Designing a binder against a DUF985 domain protein

The most distinctive residue of this site is a tryptophan on a strand of the target, a broad aromatic surface with a phenylalanine and a cysteine close by. The target is a DUF985 domain-containing protein, and the chain modelled here may be one domain of it.

Target sequence: MNKSYFNPLAPMDKEDLIRTLELAPHVEGGYFRQTKKASDTINLAGKGRALYTSIYFLLEETNPSHFHRLTADEIWYFHAGSPLTVHMITADGHYEAVTLGLDISKGQQLHYCVPKGTIWGSTVDKDYALVSCLVAPGFEFEDFELFERADLLATYPEHKEMIEHLTRY

The binder is a small helical protein with a flexible first stretch, and the work begins from this version.

Starting binder: PMPFMATEEFLAKLSDEQLEKLERFLDSAERDLEESFRKNPDDESIFENLRAAREEKRILRDYIERKNQ

Predicted complex (target, then binder):
Amino acid sequence: MNKSYFNPLAPMDKEDLIRTLELAPHVEGGYFRQTKKASDTINLAGKGRALYTSIYFLLEETNPSHFHRLTADEIWYFHAGSPLTVHMITADGHYEAVTLGLDISKGQQLHYCVPKGTIWGSTVDKDYALVSCLVAPGFEFEDFELFERADLLATYPEHKEMIEHLTRY
Amino acid sequence: PMPFMATEEFLAKLSDEQLEKLERFLDSAERDLEESFRKNPDDESIFENLRAAREEKRILRDYIERKNQ
């Protein structure tokens, strides 16, 4: 008799992941849980900062990660679900995109570092994607920049359609 | 994304200016989620996110009120 295979790498459904990983609804959309805040710190401009912070983040097709900017590098590590697209407006004003996912043969990347100062957001075409997000040095609220749609459109009129997609007003 | 929830410990670290910025952030998040909910009213996840944003706003406003007494 052949044993039925249990494939631990098979994708779990979204609700099982949320429950098993103990994810909570995020105020920006999706679900998250902080997994680590480093105990060691460094001094940046007179302020102590954790060396890094990390979260699990489950992103959904119905609520993309909207355009934002940090003063720290952020690395996203793809774990499960549908591929997701990282949308960037670079420091020189050009649009770039990277797809995170498991199909390396199609150019999907397993992880990607968005450099500090990049304006960026992300989308999932189907269902969900689960990532880990690492921020180094560790995230502090003062590093997070909010954008109004009008300000982005004034600065980058050539990216109007993307800006309207990844902002809400 | 912002990796933490409004707790007394987190809020106590913030200046008055940072508390005002956090309030504007939560107002913006709520408005985004209200629009998303209007477009997808059967999406349980959007409803849960909206409820979370409203609860975070309530916690923040209660904190600011107590701090100003």

The tryptophan is Trp76 of the target, and the binder's Pro1 rests on it. The rest of the binder's opening loop runs past target His26, Phe139 and Phe141. Its second helix lies over Val27, Phe141, Phe144 and Leu146, and its third helix faces Pro25, Gly29, Gly30 and Tyr31. Structures here are computed, and so is every verdict on whether an edit raises, lowers or preserves binding; nothing is measured. All edits are in the binder, and each mutant is compared with the reference, the best design so far.

The first mutant combines p.Phe4Ile in the loop, p.Glu35Lys in helix 2 and p.Ala52Leu in helix 3. Phe4 lightly touches target Phe32, Phe139 and Phe141, Glu35 has no steady partner, and Ala52 sits against Pro25. With these edits, the binder is predicted to bind the target much less tightly, and the reference stays. Ile4 keeps only a slight touch on His26, while Leu52 spreads over Pro25, His26 and Val27. Losing an aromatic side chain near the phenylalanines may hurt, but the edits cannot be separated.

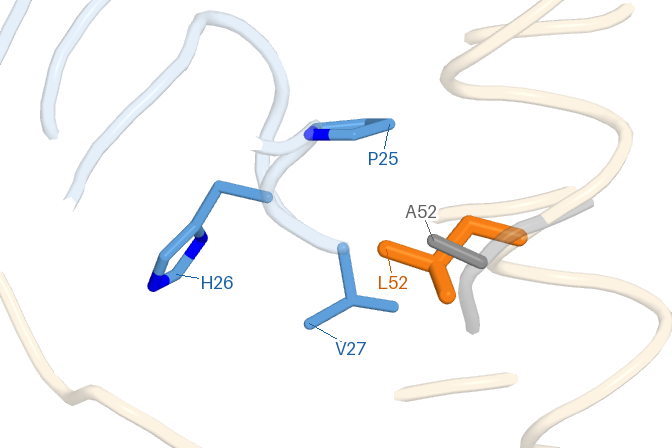
Close-up of p.Ala52Leu with target Pro25, His26 and Val27; the old side chain is gray, the new one orange and the target blue. These views use one predicted model apiece and draw its polar contacts as dashes; the text follows the consensus of the predictions, so the two can differ.

The next mutant carries p.Asp43Pro in the loop before helix 3 and p.Asn49Gln within that helix. Asp43 lies near target Glu60, a like charge, while Asn49 packs on Gly29 and hydrogen-bonds to the backbone of His26 and Gly30. Set against the reference, this variant is predicted to be a far weaker binder, and it is dropped. Pro43 removes the like charge but finds no steady contact. Gln49 reaches Glu60 and Asn63 instead of the His26 and Gly30 backbone, so its extra length probably misplaces the amide.

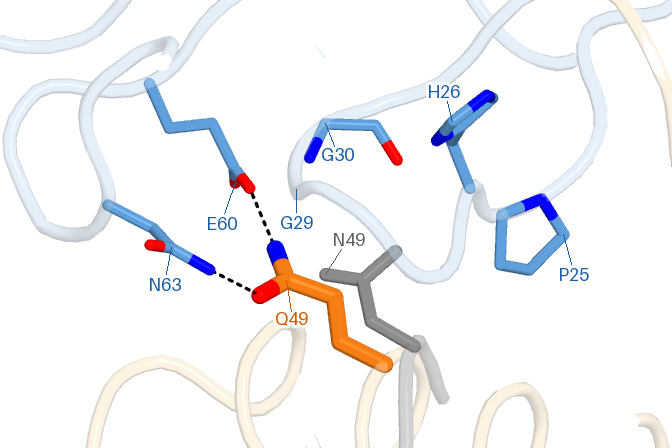
Close-up of p.Asn49Gln with target Pro25, His26, Gly29, Gly30, Glu60 and Asn63.

A single edit follows, p.Ser45Pro, near the start of helix 3. Ser45 packs on target Tyr31 and hydrogen-bonds to Tyr31 and Glu60. The variant's predicted engagement with the target likely fades, and the reference is kept. Pro45 still packs on Tyr31, but the hydrogen bonds are gone. Proline's side chain has no polar group to replace the serine hydroxyl, which plausibly accounts for the loss even though Phe10 and Leu14 now reach Phe141.

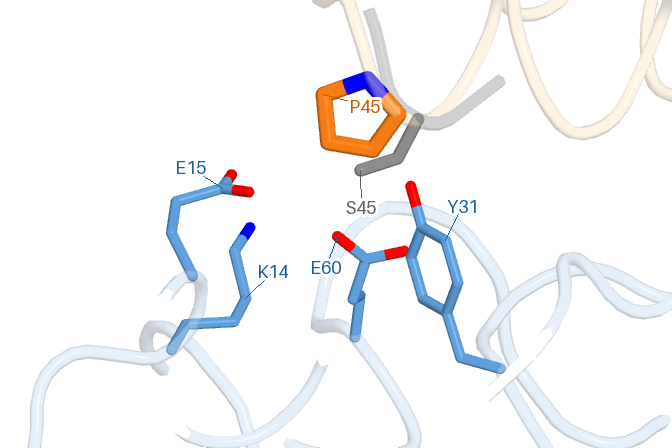
Close-up of p.Ser45Pro with target Lys14, Glu15, Tyr31 and Glu60.

Next come p.Phe4Thr in the loop, p.Ala29Val in helix 2 and p.Asn49Ser in helix 3. Phe4 brushes target Phe32, Phe139 and Phe141, Ala29 grazes Val27, and Asn49 holds the His26 and Gly30 backbone. In this mutant, the predicted bond with the target is much weaker than in the reference, which remains. Thr4 touches only Phe32, Val29 gains Glu28 and Arg168, and Ser49 keeps its bond to His26 but not Gly30. The shorter Ser49 likely cannot span both partners; how much each edit costs is unknown.

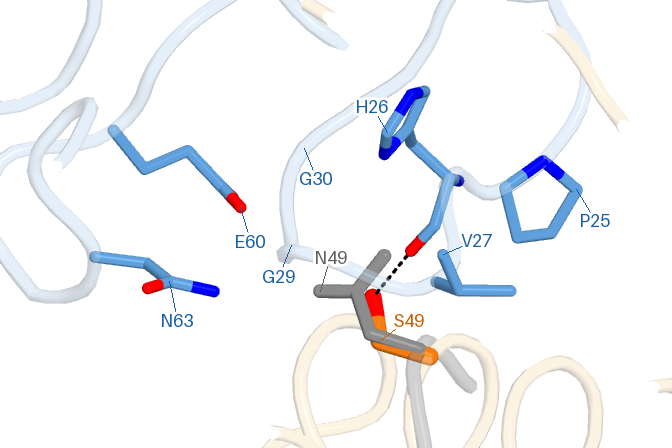
Close-up of p.Asn49Ser with target Pro25, His26, Val27, Gly29, Gly30, Glu60 and Asn63.

The following mutant pairs p.Asp32Tyr in helix 2 with p.Glu48Leu in helix 3. Asp32 packs on target Arg168; Glu48 packs on Pro25 and hydrogen-bonds to Tyr31. Predicted interface quality is likely better than that of the reference, so both edits are carried forward. Tyr32 now covers His66 as well as Arg168, and Leu48 stays on Pro25 while giving up the Tyr31 bond. A broad aromatic ring over His66 and a nonpolar side chain on proline are plausible gains, though the pair hides their separate shares.

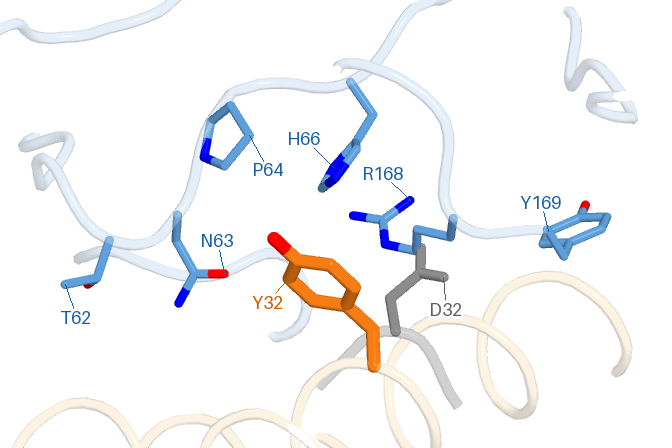
Close-up of p.Asp32Tyr with target Thr62, Asn63, Pro64, His66, Arg168 and Tyr169.

On this new reference, p.Phe25Leu is tried with p.Tyr32Asp, both in helix 2. Phe25 packs on target Val27, Glu28, Phe144 and Leu146, and Tyr32 on His66 and Arg168. Once these edits are in place, binding is predicted to decrease relative to the reference, which stands. Leu25 keeps Phe144 and Leu146 but loses Val27 and Glu28. Asp32 forms a salt bridge with Arg168 yet leaves His66. The smaller side chains cover less of the target, which may outweigh the regained charge pairing.

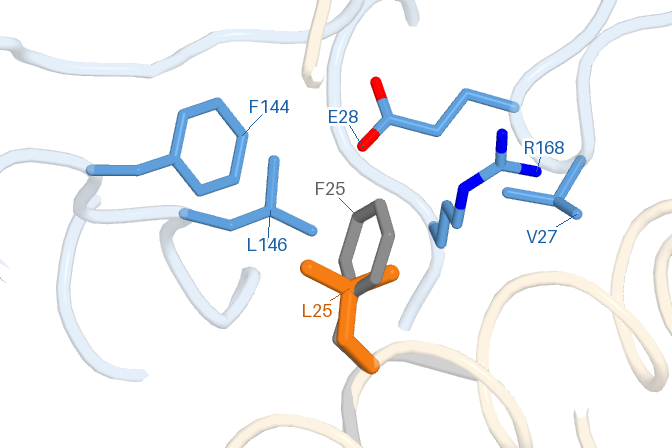
Close-up of p.Phe25Leu with target Val27, Glu28, Phe144, Leu146 and Arg168.

The next mutant has p.Leu22Gln and p.Ala29Glu in helix 2 and p.Asn49Lys in helix 3. Leu22 packs on target Phe141, Ala29 lightly touches Val27 and Arg168, and Asn49 bonds to the backbone of His26 and Gly30 while packing on Gly29. With these edits, the binder is predicted to bind the target far less tightly, and the reference is unchanged. The model cannot place this mutant reliably, so its new contacts are unknown. Putting a polar glutamine against Phe141 is one likely cost among several.

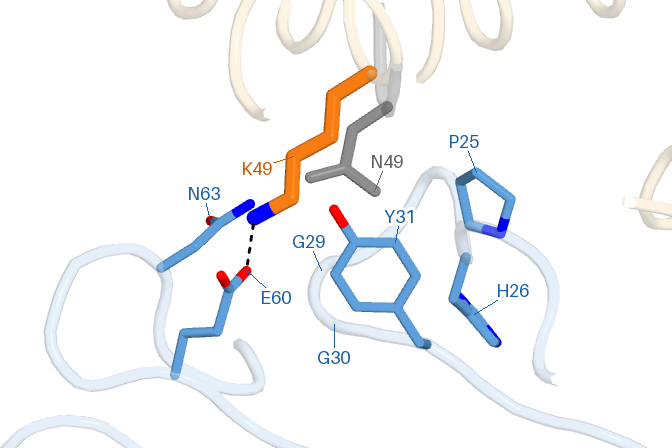
Close-up of p.Asn49Lys with target Pro25, His26, Gly29, Gly30, Tyr31, Glu60 and Asn63.

Helix 2 then receives p.Phe25Ser and helix 3 p.Glu56Tyr. Phe25 packs on target Val27, Glu28, Phe144 and Leu146; Glu56 lies against Val27. Against the reference, this variant is predicted to be a far weaker binder, and it is not kept. No trustworthy arrangement of the complex emerges. Serine is too small and polar to fill the place of a phenylalanine among nonpolar residues, a likely contributor, while the effect of Tyr56 stays unresolved.

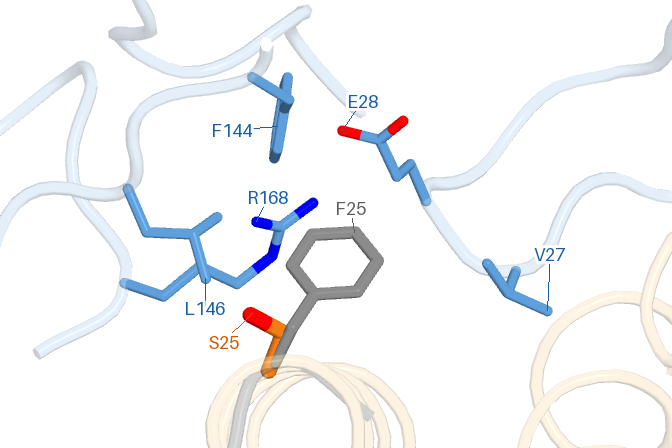
Close-up of p.Phe25Ser, laid onto the earlier design's pose, with target Val27, Glu28, Phe144, Leu146 and Arg168.

Another mutant joins p.Phe4Leu in the loop to p.Lys21Arg and p.Phe25His in helix 2. Phe4 skims target Phe32, Lys21 packs on Phe141 and Leu146 and hydrogen-bonds to the Phe144 backbone, and Phe25 keeps its contacts from Val27 to Leu146. The predicted engagement likely fades sharply, leaving the reference in place. The new contacts cannot be read with confidence. His25 retains an aromatic ring but is more polar than phenylalanine, which may suit this greasy patch poorly.

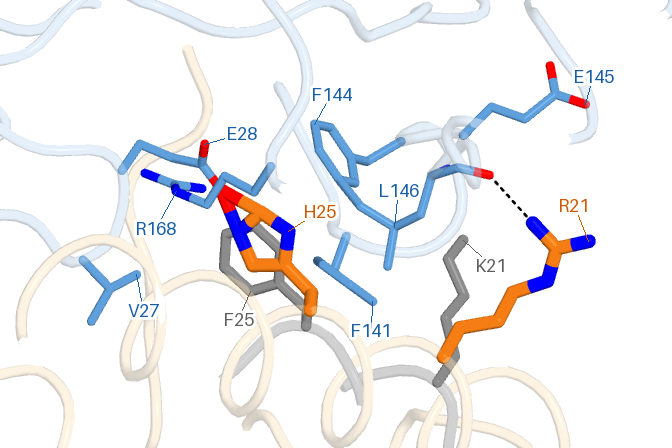
Close-up of p.Phe25His and p.Lys21Arg with target Val27, Glu28, Phe141, Phe144, Glu145, Leu146 and Arg168.

The loop is edited alone with p.Pro3His. Pro3 rests on target Phe139 and little else. In this mutant, the predicted bond with the target is stronger than in the reference, and His3 is carried forward. It packs on Thr53, Ser54, Ile55, Cys133, Val135 and Phe139, hydrogen-bonds to Thr53, and has a backbone hydrogen bond to Gln34. Histidine likely suits this mixed surface because its ring can pack while its polar atoms hydrogen-bond, which proline's side chain cannot do.

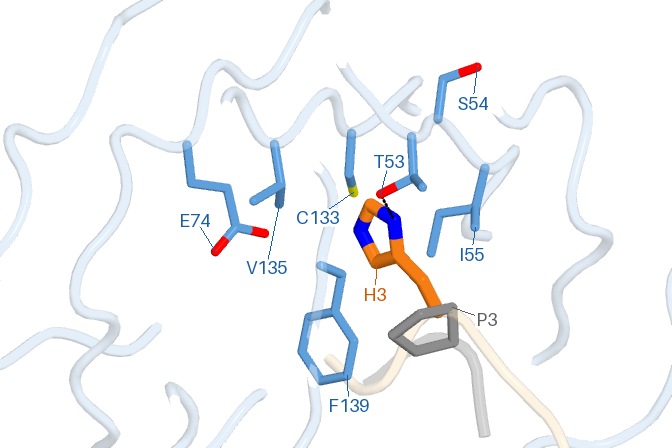
Close-up of p.Pro3His with target Thr53, Ser54, Ile55, Glu74, Cys133, Val135 and Phe139.

Next is p.Ser28Gly in helix 2. Ser28 only grazes target Arg168 and Tyr169. Predicted interface quality is likely equal to that of the reference, and the edit is not adopted. Gly28 grazes the same residues. With so little contact from the serine to begin with, removing its side chain probably costs little here.

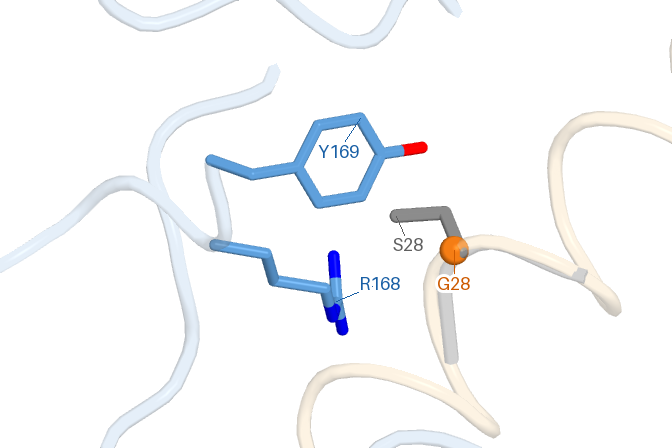
Close-up of p.Ser28Gly with target Arg168 and Tyr169.

The loop is tested again with p.Met2His. Met2 makes backbone hydrogen bonds to target His26 and Glu28, and its side chain packs on Phe139, Phe141 and Phe144. Once histidine is there, binding is predicted to decrease relative to the reference, which is retained. The backbone bonds persist, but of the phenylalanines only Phe139 is still packed. Histidine's greater polarity likely makes it a poorer match for this patch.

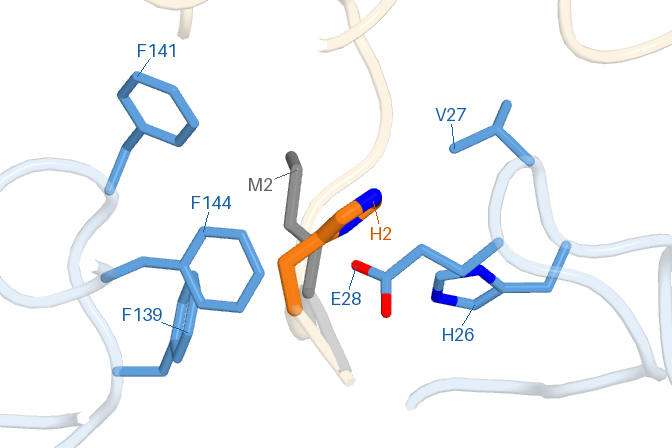
Close-up of p.Met2His with target His26, Val27, Glu28, Phe139, Phe141 and Phe144.

Two helix 2 edits come together, p.Lys21His and p.Tyr32Val. Lys21 packs on target Phe141 and hydrogen-bonds to the backbone of Phe141 and Phe144; Tyr32 covers His66 and Arg168. With them, the binder is predicted to bind the target much less tightly, and the reference holds. His21 still packs on Phe141 but loses the hydrogen bonds, and Val32 barely reaches Arg168. Shorter reach at each position is a likely cause, not divisible between them.

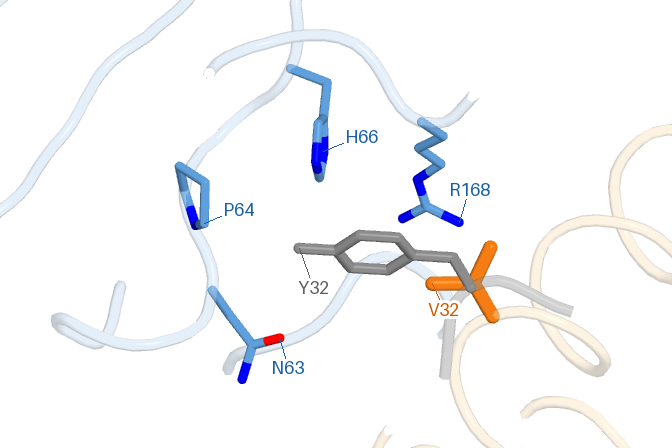
Close-up of p.Tyr32Val with target Asn63, Pro64, His66 and Arg168.

The next mutant takes p.Met2Leu in the loop, p.Phe10Val in helix 1 and p.Gln18Val in helix 2. Met2 has the contacts just described, Phe10 packs on target Phe141, and Gln18 hydrogen-bonds to Glu142. Set against the reference, this variant is predicted to be a stronger binder, and all its edits are kept. Leu2 preserves the backbone bonds and packs on His26, Phe139 and Phe141. Val10 touches nothing steadily, while Val18 packs on Phe141 and Glu142. More nonpolar contact around Phe141 may help, but no single edit can be credited.

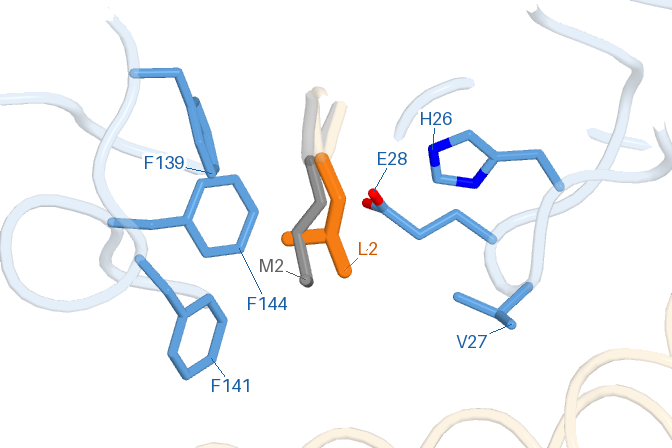
Close-up of p.Met2Leu with target His26, Val27, Glu28, Phe139, Phe141 and Phe144.

Now p.Pro1Arg at the loop's start is combined with p.Leu33Ile in helix 2. Pro1 packs on target Phe57 and Trp76; Leu33 lightly touches Val27 and Asn63. The variant's predicted engagement likely fades by a wide margin, and the reference stays. Its placement on the target is too uncertain to interpret. A charged arginine in place of proline beside aromatic residues may be unfavorable, but the Leu33 edit could also contribute.

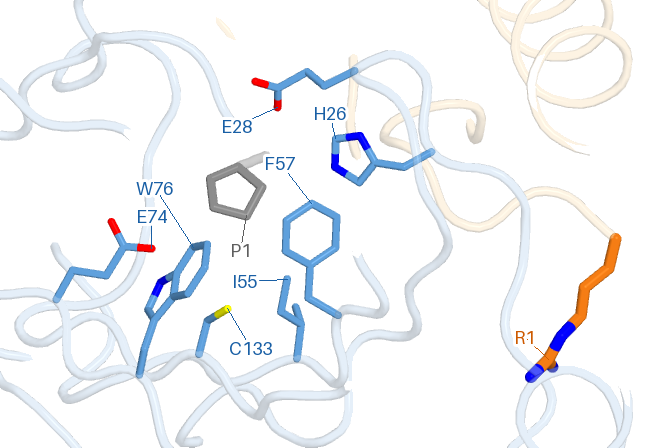
Close-up of p.Pro1Arg, laid onto the earlier design's pose, with target His26, Glu28, Ile55, Phe57, Glu74, Trp76 and Cys133.

Then p.Arg31Trp in helix 2 is paired with p.Asn49Tyr in helix 3. Arg31 packs on and hydrogen-bonds to target Tyr169; Asn49 bonds to the backbone of His26 and Gly30. In this mutant, the predicted bond with the target is weaker than in the reference, which is kept. Trp31 packs on Tyr169 without the hydrogen bond. Tyr49 gains Pro25, Tyr31, Asn63 and Glu60 but loses the His26 backbone. The lost polar bonds may matter, though the wider contacts of Tyr49 leave the result only partly explained.

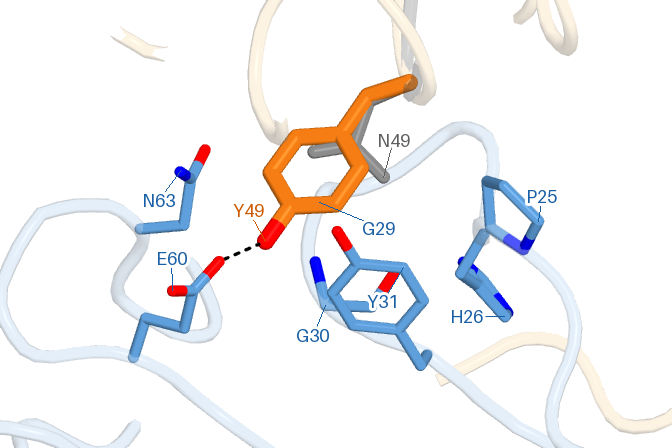
Close-up of p.Asn49Tyr with target Pro25, His26, Gly29, Gly30, Tyr31, Glu60 and Asn63.

The following mutant holds p.Phe4Leu in the loop, p.Leu26Ser in helix 2 and p.Ala52Leu in helix 3. Phe4 packs on target Phe139 and Phe141, Leu26 on Val27, and Ala52 on Pro25. Predicted interface quality is likely far worse than that of the reference, and nothing is adopted. Leu4 keeps the same partners, Ser26 loses Val27, and Leu52 again adds His26 and Val27. Swapping a nonpolar side chain for serine at position 26 is a plausible part of the cost.

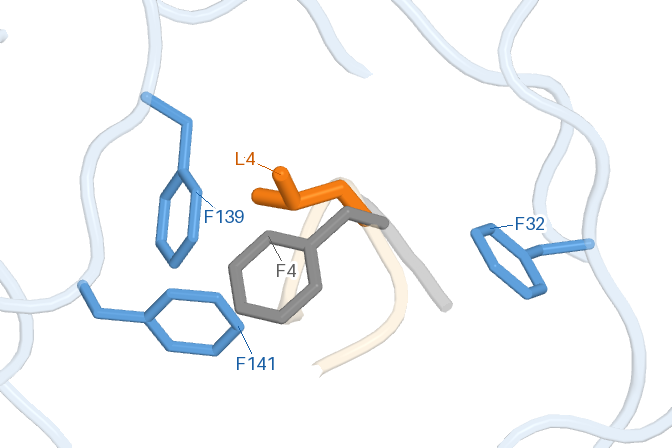
Close-up of p.Phe4Leu with target Phe32, Phe139 and Phe141.

Last, p.Leu2Arg in the loop accompanies p.Leu33Val in helix 2. Leu2 has backbone hydrogen bonds to target His26 and Glu28 and packs on His26, Phe139 and Phe141; Leu33 grazes Val27 and Asn63. Once these edits are made, binding is predicted to decrease greatly relative to the reference. The model gives no dependable view of the new contacts. Charge on a side chain that faced phenylalanines is a likely problem, with the share of Val33 unknown.

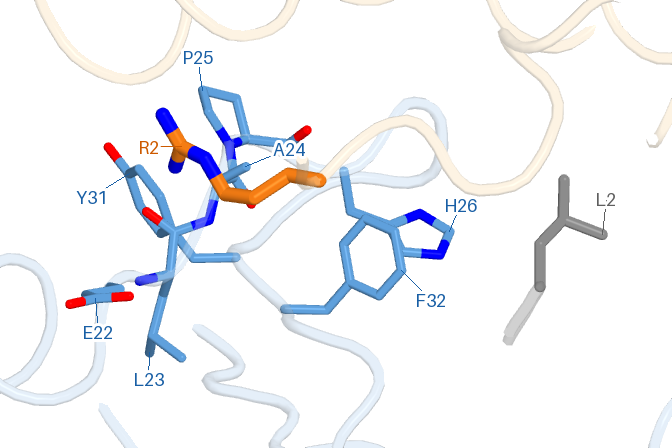
Close-up of p.Leu2Arg, laid onto the earlier design's pose, with target Glu22, Leu23, Ala24, Pro25, His26, Tyr31 and Phe32.

The best design is therefore the one carrying Leu2, His3, Val10, Val18, Tyr32 and Leu48, predicted to bind far better than the starting binder.

Final binder: PLHFMATEEVLAKLSDEVLEKLERFLDSAERYLEESFRKNPDDESIFLNLRAAREEKRILRDYIERKNQ

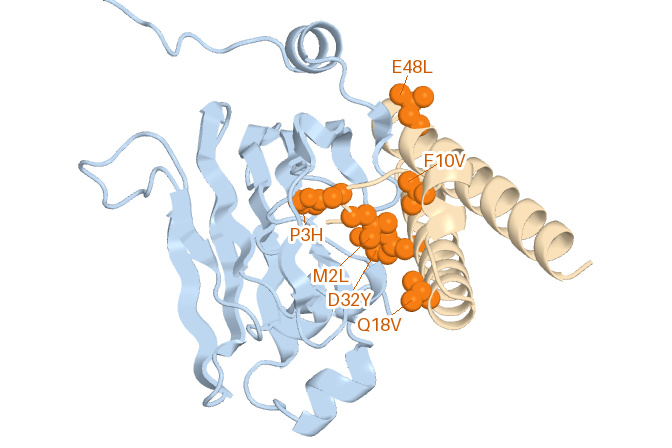
The whole final complex, with the target pale blue, the binder pale orange and the side chains that differ from the start shown as orange spheres.

What this target wants, as far as the predictions go, is a nonpolar loop with one well-placed polar ring. Position 3 gives the clearest gain: histidine, tested alone, packs among Thr53, Ile55 and Phe139 and hydrogen-bonds to Thr53. Position 2 favors leucine or methionine against Phe139 and Phe141; histidine alone is worse, and arginine fails in company. Proline at position 1 and phenylalanine at position 4 are worth keeping, though their replacements were never tested alone.

On helix 2, the predictions favor phenylalanine at 25, where leucine, serine and histidine all appear in weaker mutants, and lysine at 21, which bonds to the target's backbone. Tyrosine at 32 suits His66 and Arg168, but its gain arrives with Leu48. Position 28 tolerates glycine.

On helix 3, Ser45 earns its place through hydrogen bonds to Tyr31 and Glu60, as its lone replacement by proline suggests. Asn49 seems matched to the backbone of His26 and Gly30: glutamine, serine, lysine and tyrosine all accompany losses. Alanine at 52 is the cautious choice, since leucine appears only in much weaker combinations despite touching more of the target. The predictions advise against charge or added polarity facing the phenylalanines, and against trading specific hydrogen bonds for sheer contact.